Nanobody recognition of ribosome-binding factor A

A surface that mixes exposed hydrocarbon with hydroxyl groups and charges poses a double problem: a partner must cover the nonpolar parts while compensating any polar group that it takes out of water. Ribosome-binding factor A from the Terrabacteria group presented such a surface, spread over strands, loops and helices, to a designed nanobody. Every structure described here was computed, and every statement about binding was inferred from those models without any measurement.

The target sequence was: MSIKTKRIASLLMEEISDILQNEVNDSDIRFVTITDCKVDADLTLAQVYCTVLDESKKDKCLHDLNEAKGFIKTELAKRKLEIRRIPDLRFIYDESIEYASRIEKIISEINE

The starting nanobody was: QVQLVESGGGLVQAGDSLRLACAASGITGISIATGWFRQAPGKEREYIARILVSNRKAYYADSVKGRYTISRDNAKNTAYLQMNSLKPEDTANYYCAALLLVLEGGRYKYETYWGQGTQVTVSS

The predicted pose of the binder on its target:
């Protein structure tokens, strides 16, 4: 990802996390943790990786998130973010991490 | 192995404050988040709060927002729940949970660990 695409992905993670906490009435998805976001260069799709503290709610949360993705996209549009378009959203449960770069990023963020 | 031990529960009067602690030991991975849940008899387990380790951002359920504060001492691997203006409806068994990335078979896997709970009883 380019520097610009990395900034957009980080912005989307922050804004989506806030929307889930403050704008969603579904108690199952309010406490979802966004762990990563990958955005394509033309901003058509954002893959949003997530986990939940209570894994017994995993399937329900993932279902509810993807049912709510249109609402979440609308809320993102209301925030007047400085990006040329709001990408479509795909929520993906974050099962495991194989790529060393993701682990190094997570460790770096914890140590800041 | 990873163990979470809650402490600080007890019997208090309405309007009182109480501070819960969740001490983690045996950590064998990367801590991602710590959360608090509660369960009253005959009710489903309720999310209360969570805090992210990376940026210490905290999130709260509407039922406790403004009254409860979650915090974390990273050096002690301990999370705290400060509960103010307690009400009888806050009576419950309080559980902490920790989300970790644990190295297993060459991959980092998300795992949630749970404490045994600490009882909070608020009398009127």
């Amino acid at each position: 990802m380019s520097i610009k695409t990395k900034r957009i992905a980080s912005l989307l993670m922050e804004e989506i996390s806030d929307i889930l906490q403050n704008e969603v009435n579904d108690s199952d998805i309010r406490f979802v943790t966004i762990t990563d976001c990958k955005v394509d260069a033309d901003l058509t799709l954002a893959q949003v990786y997530c986990t939940v503290l209570d894994e017994s709610k995993k399937d329900k949360c993932l279902h509810d998130l993807n049912e709510a993705k249109g609402f979440i996209k609308t809320e993102l549009a209301k925030r007047k973010l400085e990006i040329r378009r709001i990408p479509d959203l795909r929520f993906i449960y974050d099962e495991s991490i194989e790529y060393a770069s993701r682990i190094e990023k997570i460790i770096s963020e914890i140590n800041e | 192995q990873v163990q979470l031990v809650e402490s600080g529960g007890g019997l208090v009067q309405a309007g009182d404050s109480l501070r819960l602690a969740c001490a983690a030991s045996g950590i064998t991975g990367i801590s991602i988040a710590t959360g608090w849940f509660r369960q009253a008899p005959g009710k489903e387990r309720e999310y209360i709060a969570r805090i992210l380790v990376s940026n210490r951002k905290a999130y709260y359920a509407d039922s406790v927002k403004g009254r409860y504060t979650i915090s974390r001492d990273n050096a002690k691997n301990t999370a705290y729940l400060q509960m103010n203006s307690l009400k009888p409806e806050d009576t419950a068994n309080y559980y902490c949970a920790a989300l970790l990335l644990v190295l297993e078979g060459g991959r980092y896997k998300y795992e949630t660990y749970w404490g045994q709970g600490t009882q909070v009883t608020v009398s009127s």

Numbering ran sequentially along each chain, without an antibody scheme. In the starting model, the nanobody's framework lay against target Phe31, Leu53 and Asp54, while CDR3 followed the target from Asp94 into the helix bearing Ile103 and Ile106. Each variant was built on the running best and compared with it.

The first variant had methionine in place of Gly35 in CDR1 and valine in place of Arg50 in CDR2. The glycine had grazed target Leu53, while the arginine had rested on target Phe31 and Leu53 and hydrogen-bonded to Thr33 and the backbone of Phe31 and Val32. Predicted binding was greatly reduced, and no reliable arrangement of the complex emerged. Added bulk, lost hydrogen bonds or both could have been responsible.

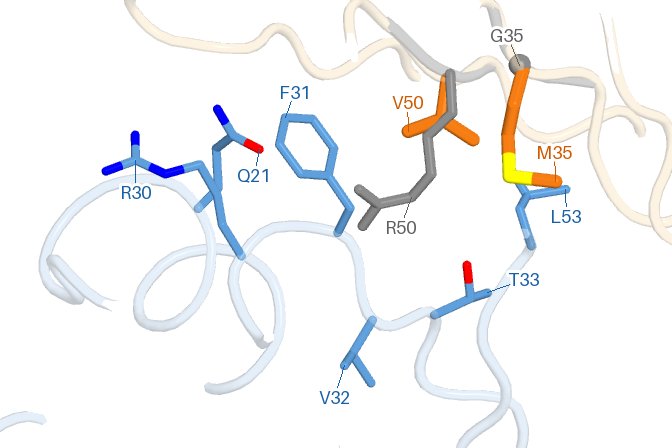
Valine for Arg50 and methionine for Gly35 are laid onto the earlier pose near target Phe31, Thr33 and Leu53, with old side chains gray, new ones orange and target residues blue. Only one of the repeated predictions is pictured each time, with dashes for its possible hydrogen bonds; the text counts only contacts that most of the models share.

Asparagine was then put in place of Tyr108, a CDR3 residue that packed against target Ile103 and shared a backbone hydrogen bond with target Ile97. The variant ranked far worse and could not be placed with confidence. A short amide was probably a poor substitute for a ring beside isoleucine.

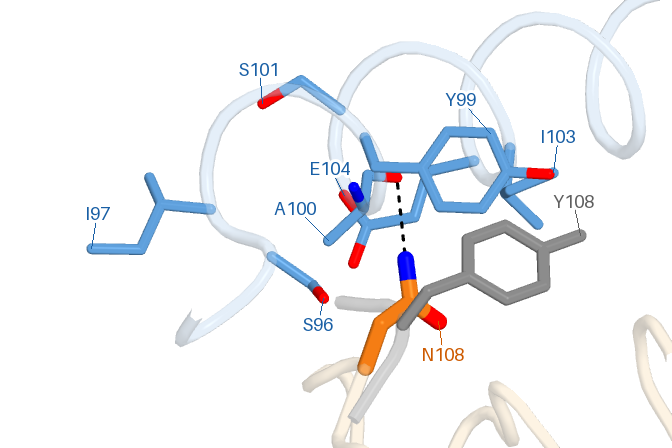
Asparagine for Tyr108 is shown with target Ile97 and Ile103.

Glutamate in place of the same Tyr108 was predicted to weaken binding, though less severely. The docking was again uncertain, and a carboxylate presumably had little to offer the nonpolar side chain of target Ile103.

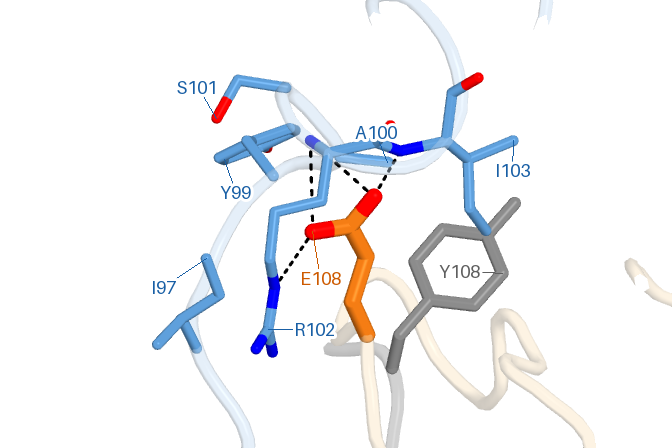
Glutamate for Tyr108 is shown with target Ile97, Arg102 and Ile103.

Phenylalanine in place of Tyr108 kept the ring and removed only the hydroxyl. Predicted binding fell sharply, with no dependable pose. An aromatic ring alone therefore seemed insufficient, although the tyrosine's contacts did not explain why its hydroxyl should matter.

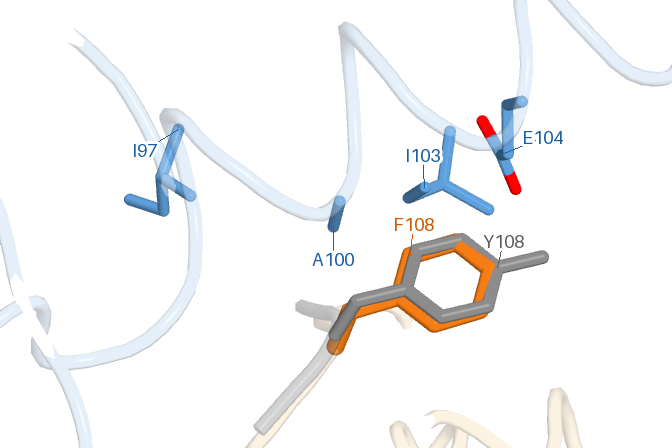
Phenylalanine for Tyr108 is shown with target Ala100, Ile103 and Glu104.

Another variant combined glycine in place of Arg50, the hydrogen-bond donor to the target's Phe31 loop, with histidine in place of Tyr59, a CDR2 residue lying on target Gln21. It was predicted to destabilize the complex severely and gave no trustworthy geometry. Loss of the arginine was a plausible cause, but the two effects could not be separated.

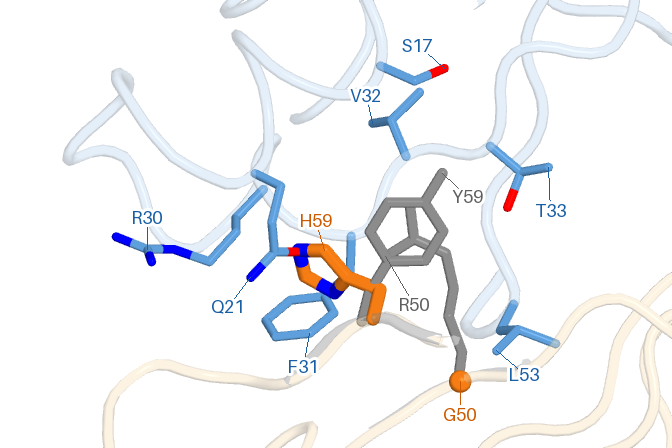
Glycine for Arg50 and histidine for Tyr59 are laid onto the earlier pose near target Gln21, Phe31 and Val32.

Leucine in place of Tyr59 changed only the residue facing target Gln21. Predicted binding improved, and this variant became the running best. Leucine kept that contact and also reached target Arg30 and Phe31, suggesting that a branched aliphatic group fitted the loop more closely. The gain came even though binder Arg50 lost its hydrogen bonds to the target backbone and binder Val53 left target Ile110.

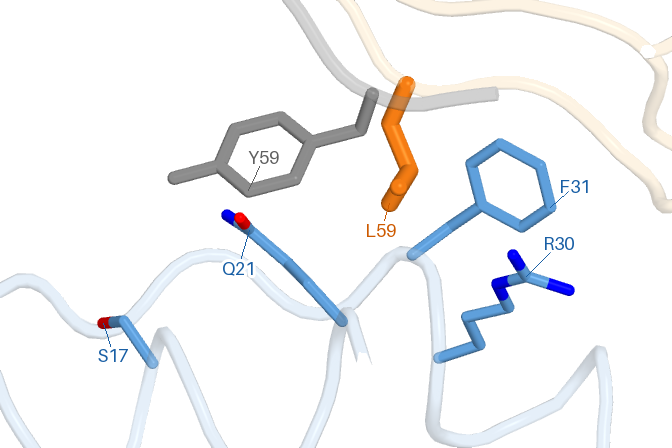
Leucine for Tyr59 is shown with target Gln21, Arg30 and Phe31.

Next came aspartate in place of Ser54, which lay in CDR2 against target Glu109 and Ile110, together with tyrosine in place of Leu59 at the target's Phe31 loop. The pair ranked far worse and lacked a credible pose. Since this variant differed from the starting design only by Asp54, the aspartate was the likely cause of the lost pose, perhaps through repulsion from target Glu109.

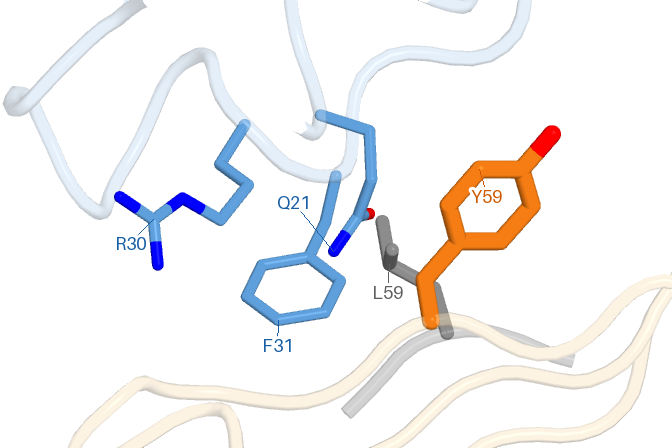
Tyrosine for Leu59 is shown with target Gln21, Arg30 and Phe31.

Glutamate in place of Ala33 in CDR1 was paired with histidine in place of Glu111 in CDR3. The alanine had only brushed target Leu53, and Glu111 had no persistent partner. This combination was predicted to strengthen binding, and both replacements were carried forward. Binder Glu33 hydrogen-bonded to target Thr33 and His111 lightly met target Glu55, while binder Leu99 and Tyr110 lost some packing. The new bond may have helped, as may removing a negative charge near Glu55, but neither was tested alone.

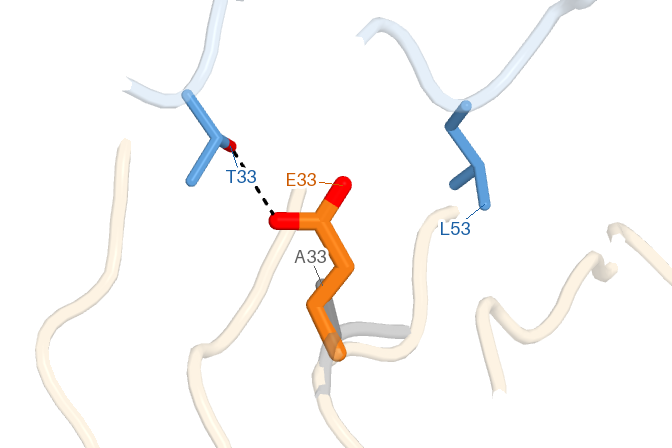
Glutamate for Ala33 is shown with target Thr33 and Leu53.

Arginine in place of Leu101 altered a CDR3 side chain that rested on target Ile97 and Ile106. Predicted binding was reduced. The arginine found no lasting contact, and binder Ile30, Val53 and Ser54 lost contacts along the target helix. A charged group was probably ill suited to this cluster of isoleucines.

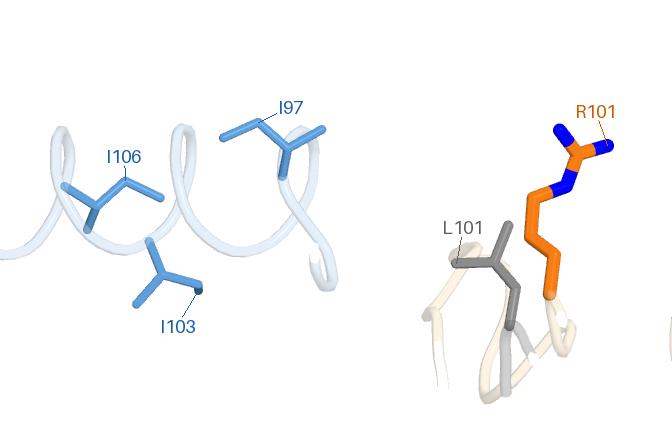
Arginine for Leu101 is shown with target Ile97, Ile103 and Ile106.

A further variant carried glycine in place of Ser54, beside target Glu109 and Ile110, and glutamate in place of His111, at the fringe of target Glu55. It ranked worse. The glycine only skimmed target Asn111, the glutamate stayed marginal, and binder Val53, Leu101 and Tyr110 lost contacts, although others formed elsewhere. Either a looser CDR2 or the restored negative charge could have accounted for the decline.

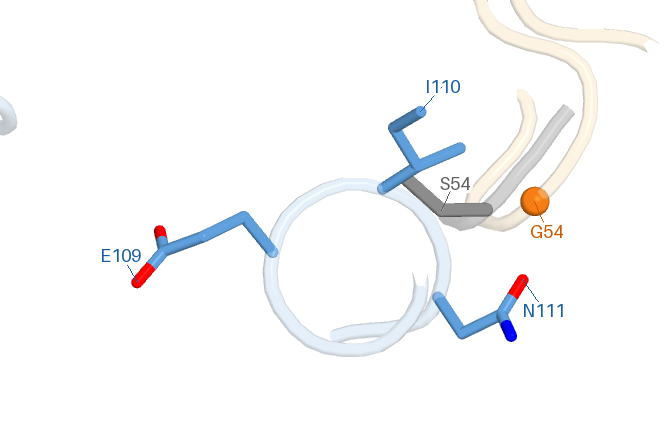
Glycine for Ser54 is shown with target Glu109, Ile110 and Asn111.

Lysine was introduced in place of Thr112, a CDR3 residue that packed against and hydrogen-bonded to target Leu53 and Glu55. The replacement was predicted to stabilize the complex and entered the running best. Lysine formed a salt bridge with target Glu55, hydrogen-bonded to Thr51, Tyr93 and the backbone of Val52, and lay along Thr51, Leu53 and Glu55. Its length apparently delivered a positive charge to oxygens beyond threonine's reach. Elsewhere, binder Glu44 gained a salt bridge with target Lys57, while some packing on target Ile97 and Ile110 was lost.

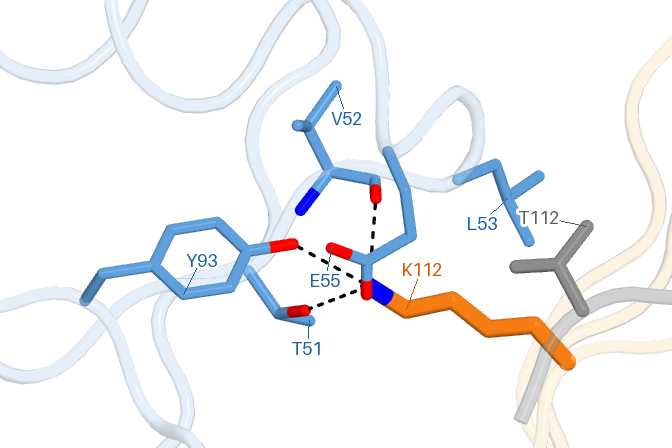
Lysine for Thr112 is shown with target Thr51, Val52, Leu53, Glu55 and Tyr93.

With arginine in place of Lys112, at the center of that polar network, predicted binding was essentially unchanged, and lysine was retained. Arginine preserved the salt bridge and hydrogen bonds and also bonded to the backbone of target Leu53. The site seemed to accept either long, positively charged donor.

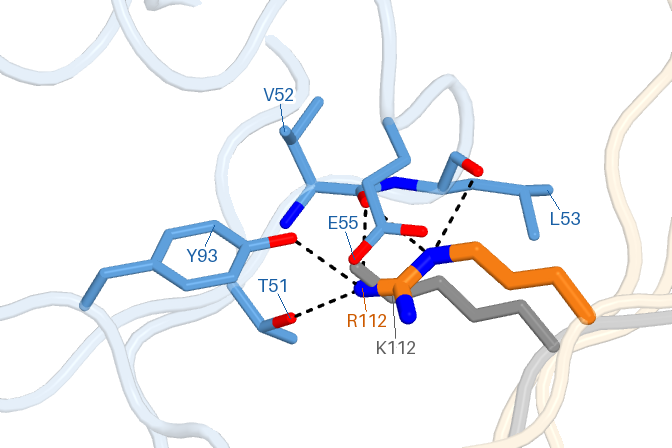
Arginine for Lys112 is shown with target Thr51, Leu53, Glu55 and Tyr93.

Arginine in place of Gly35 revisited the position that grazed target Leu53. The variant ranked far worse, and its placement was unreliable. Together with the earlier methionine-containing variant, this suggested that there was no room for a long side chain here.

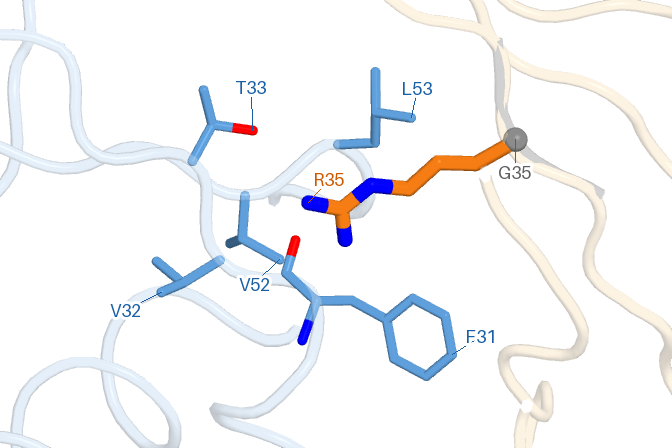
Arginine for Gly35 is laid onto the earlier pose near target Phe31, Thr33 and Leu53.

Arginine was also tried in place of Lys109, a CDR3 residue in glancing contact with target Ser96 and Ile97. It ranked about the same and was not kept. The arginine settled against Ser96 and nearby contacts shifted, but exchanging one cation for another at this peripheral position apparently mattered little.

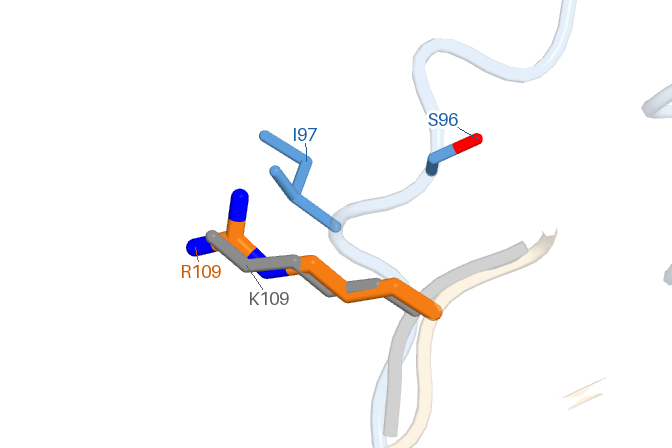
Arginine for Lys109 is shown with target Ser96 and Ile97.

Leucine in place of Ile30 moved the branch point of a CDR1 side chain that touched target Ile107 and Ile110. Predicted binding stayed about level, so isoleucine remained. Leucine held no consistent contact, which implied that this packing contributed little.

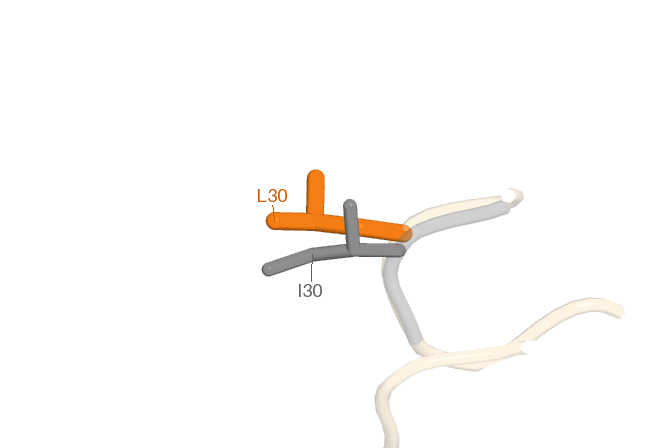
Leucine for Ile30 is shown with the old binder laid onto the new pose and no target residue close enough to draw.

Alanines were then put in place of both Glu33, the partner of target Thr33, and Arg50, which still rested on target Phe31. They were predicted to weaken binding greatly, and no convincing pose remained. Ala33 had been tolerated in an earlier running best, so suspicion fell mainly on the loss of arginine, although the missing glutamate could have contributed.

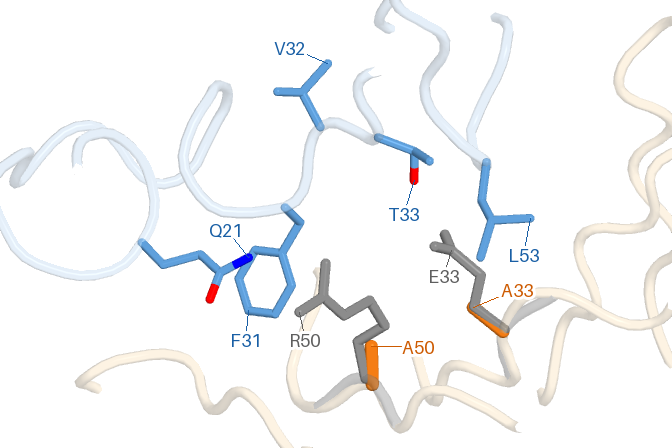
Alanines for Arg50 and Glu33 are laid onto the earlier pose near target Phe31, Val32 and Thr33.

Glutamate in place of Leu99, a CDR3 residue covering target Thr33 and Thr51, was combined with threonine in place of Lys112, the partner of target Thr51, Glu55 and Tyr93. Predicted binding dropped steeply, and the complex could not be modelled with confidence. Thr112 had supported a defined complex in an otherwise identical design with Leu99, which pointed to the cost of burying a carboxylate, added to the loss of the lysine's network.

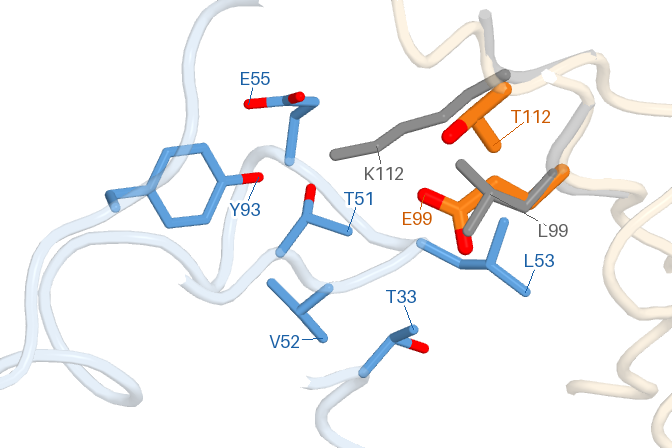
Threonine for Lys112 and glutamate for Leu99 are laid onto the earlier pose near target Thr33, Thr51, Glu55 and Tyr93.

The best design overall carried Glu33, Leu59, His111 and Lys112. It ranked far better than the start, and its interface was predicted with confidence.

Its sequence was: QVQLVESGGGLVQAGDSLRLACAASGITGISIETGWFRQAPGKEREYIARILVSNRKALYADSVKGRYTISRDNAKNTAYLQMNSLKPEDTANYYCAALLLVLEGGRYKYHKYWGQGTQVTVSS

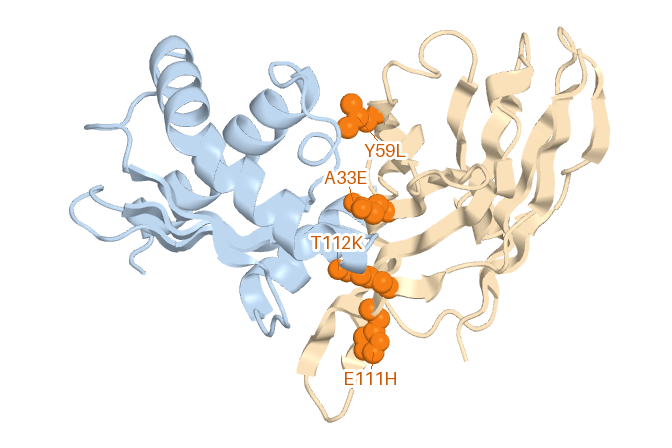
The whole final complex is shown with the target pale blue, the binder pale orange and the side chains that differ from the start as orange spheres.

The predictions favored a binder with a long cation at position 112, reaching target Thr51, Glu55 and Tyr93, and leucine at 59 against target Gln21 and Phe31. They favored nonpolar side chains at 101 and probably 99, and specifically tyrosine at 108. Glu33 and His111 were beneficial as a pair. Around these, binder Phe37, Tyr47 and Trp114 covered target Phe31, Leu53 and Asp54, while binder Glu44, Arg45 and Asp62 paired with target Lys57, Asp54 and Arg30, though these framework residues were never varied.

The models also favored keeping glycine at binder position 35, serine at 54 and arginine at 50, the last two judged only from paired replacements. The changes to avoid were bulk at 35, charge at 99 or 101, and an acid at 54 facing target Glu109.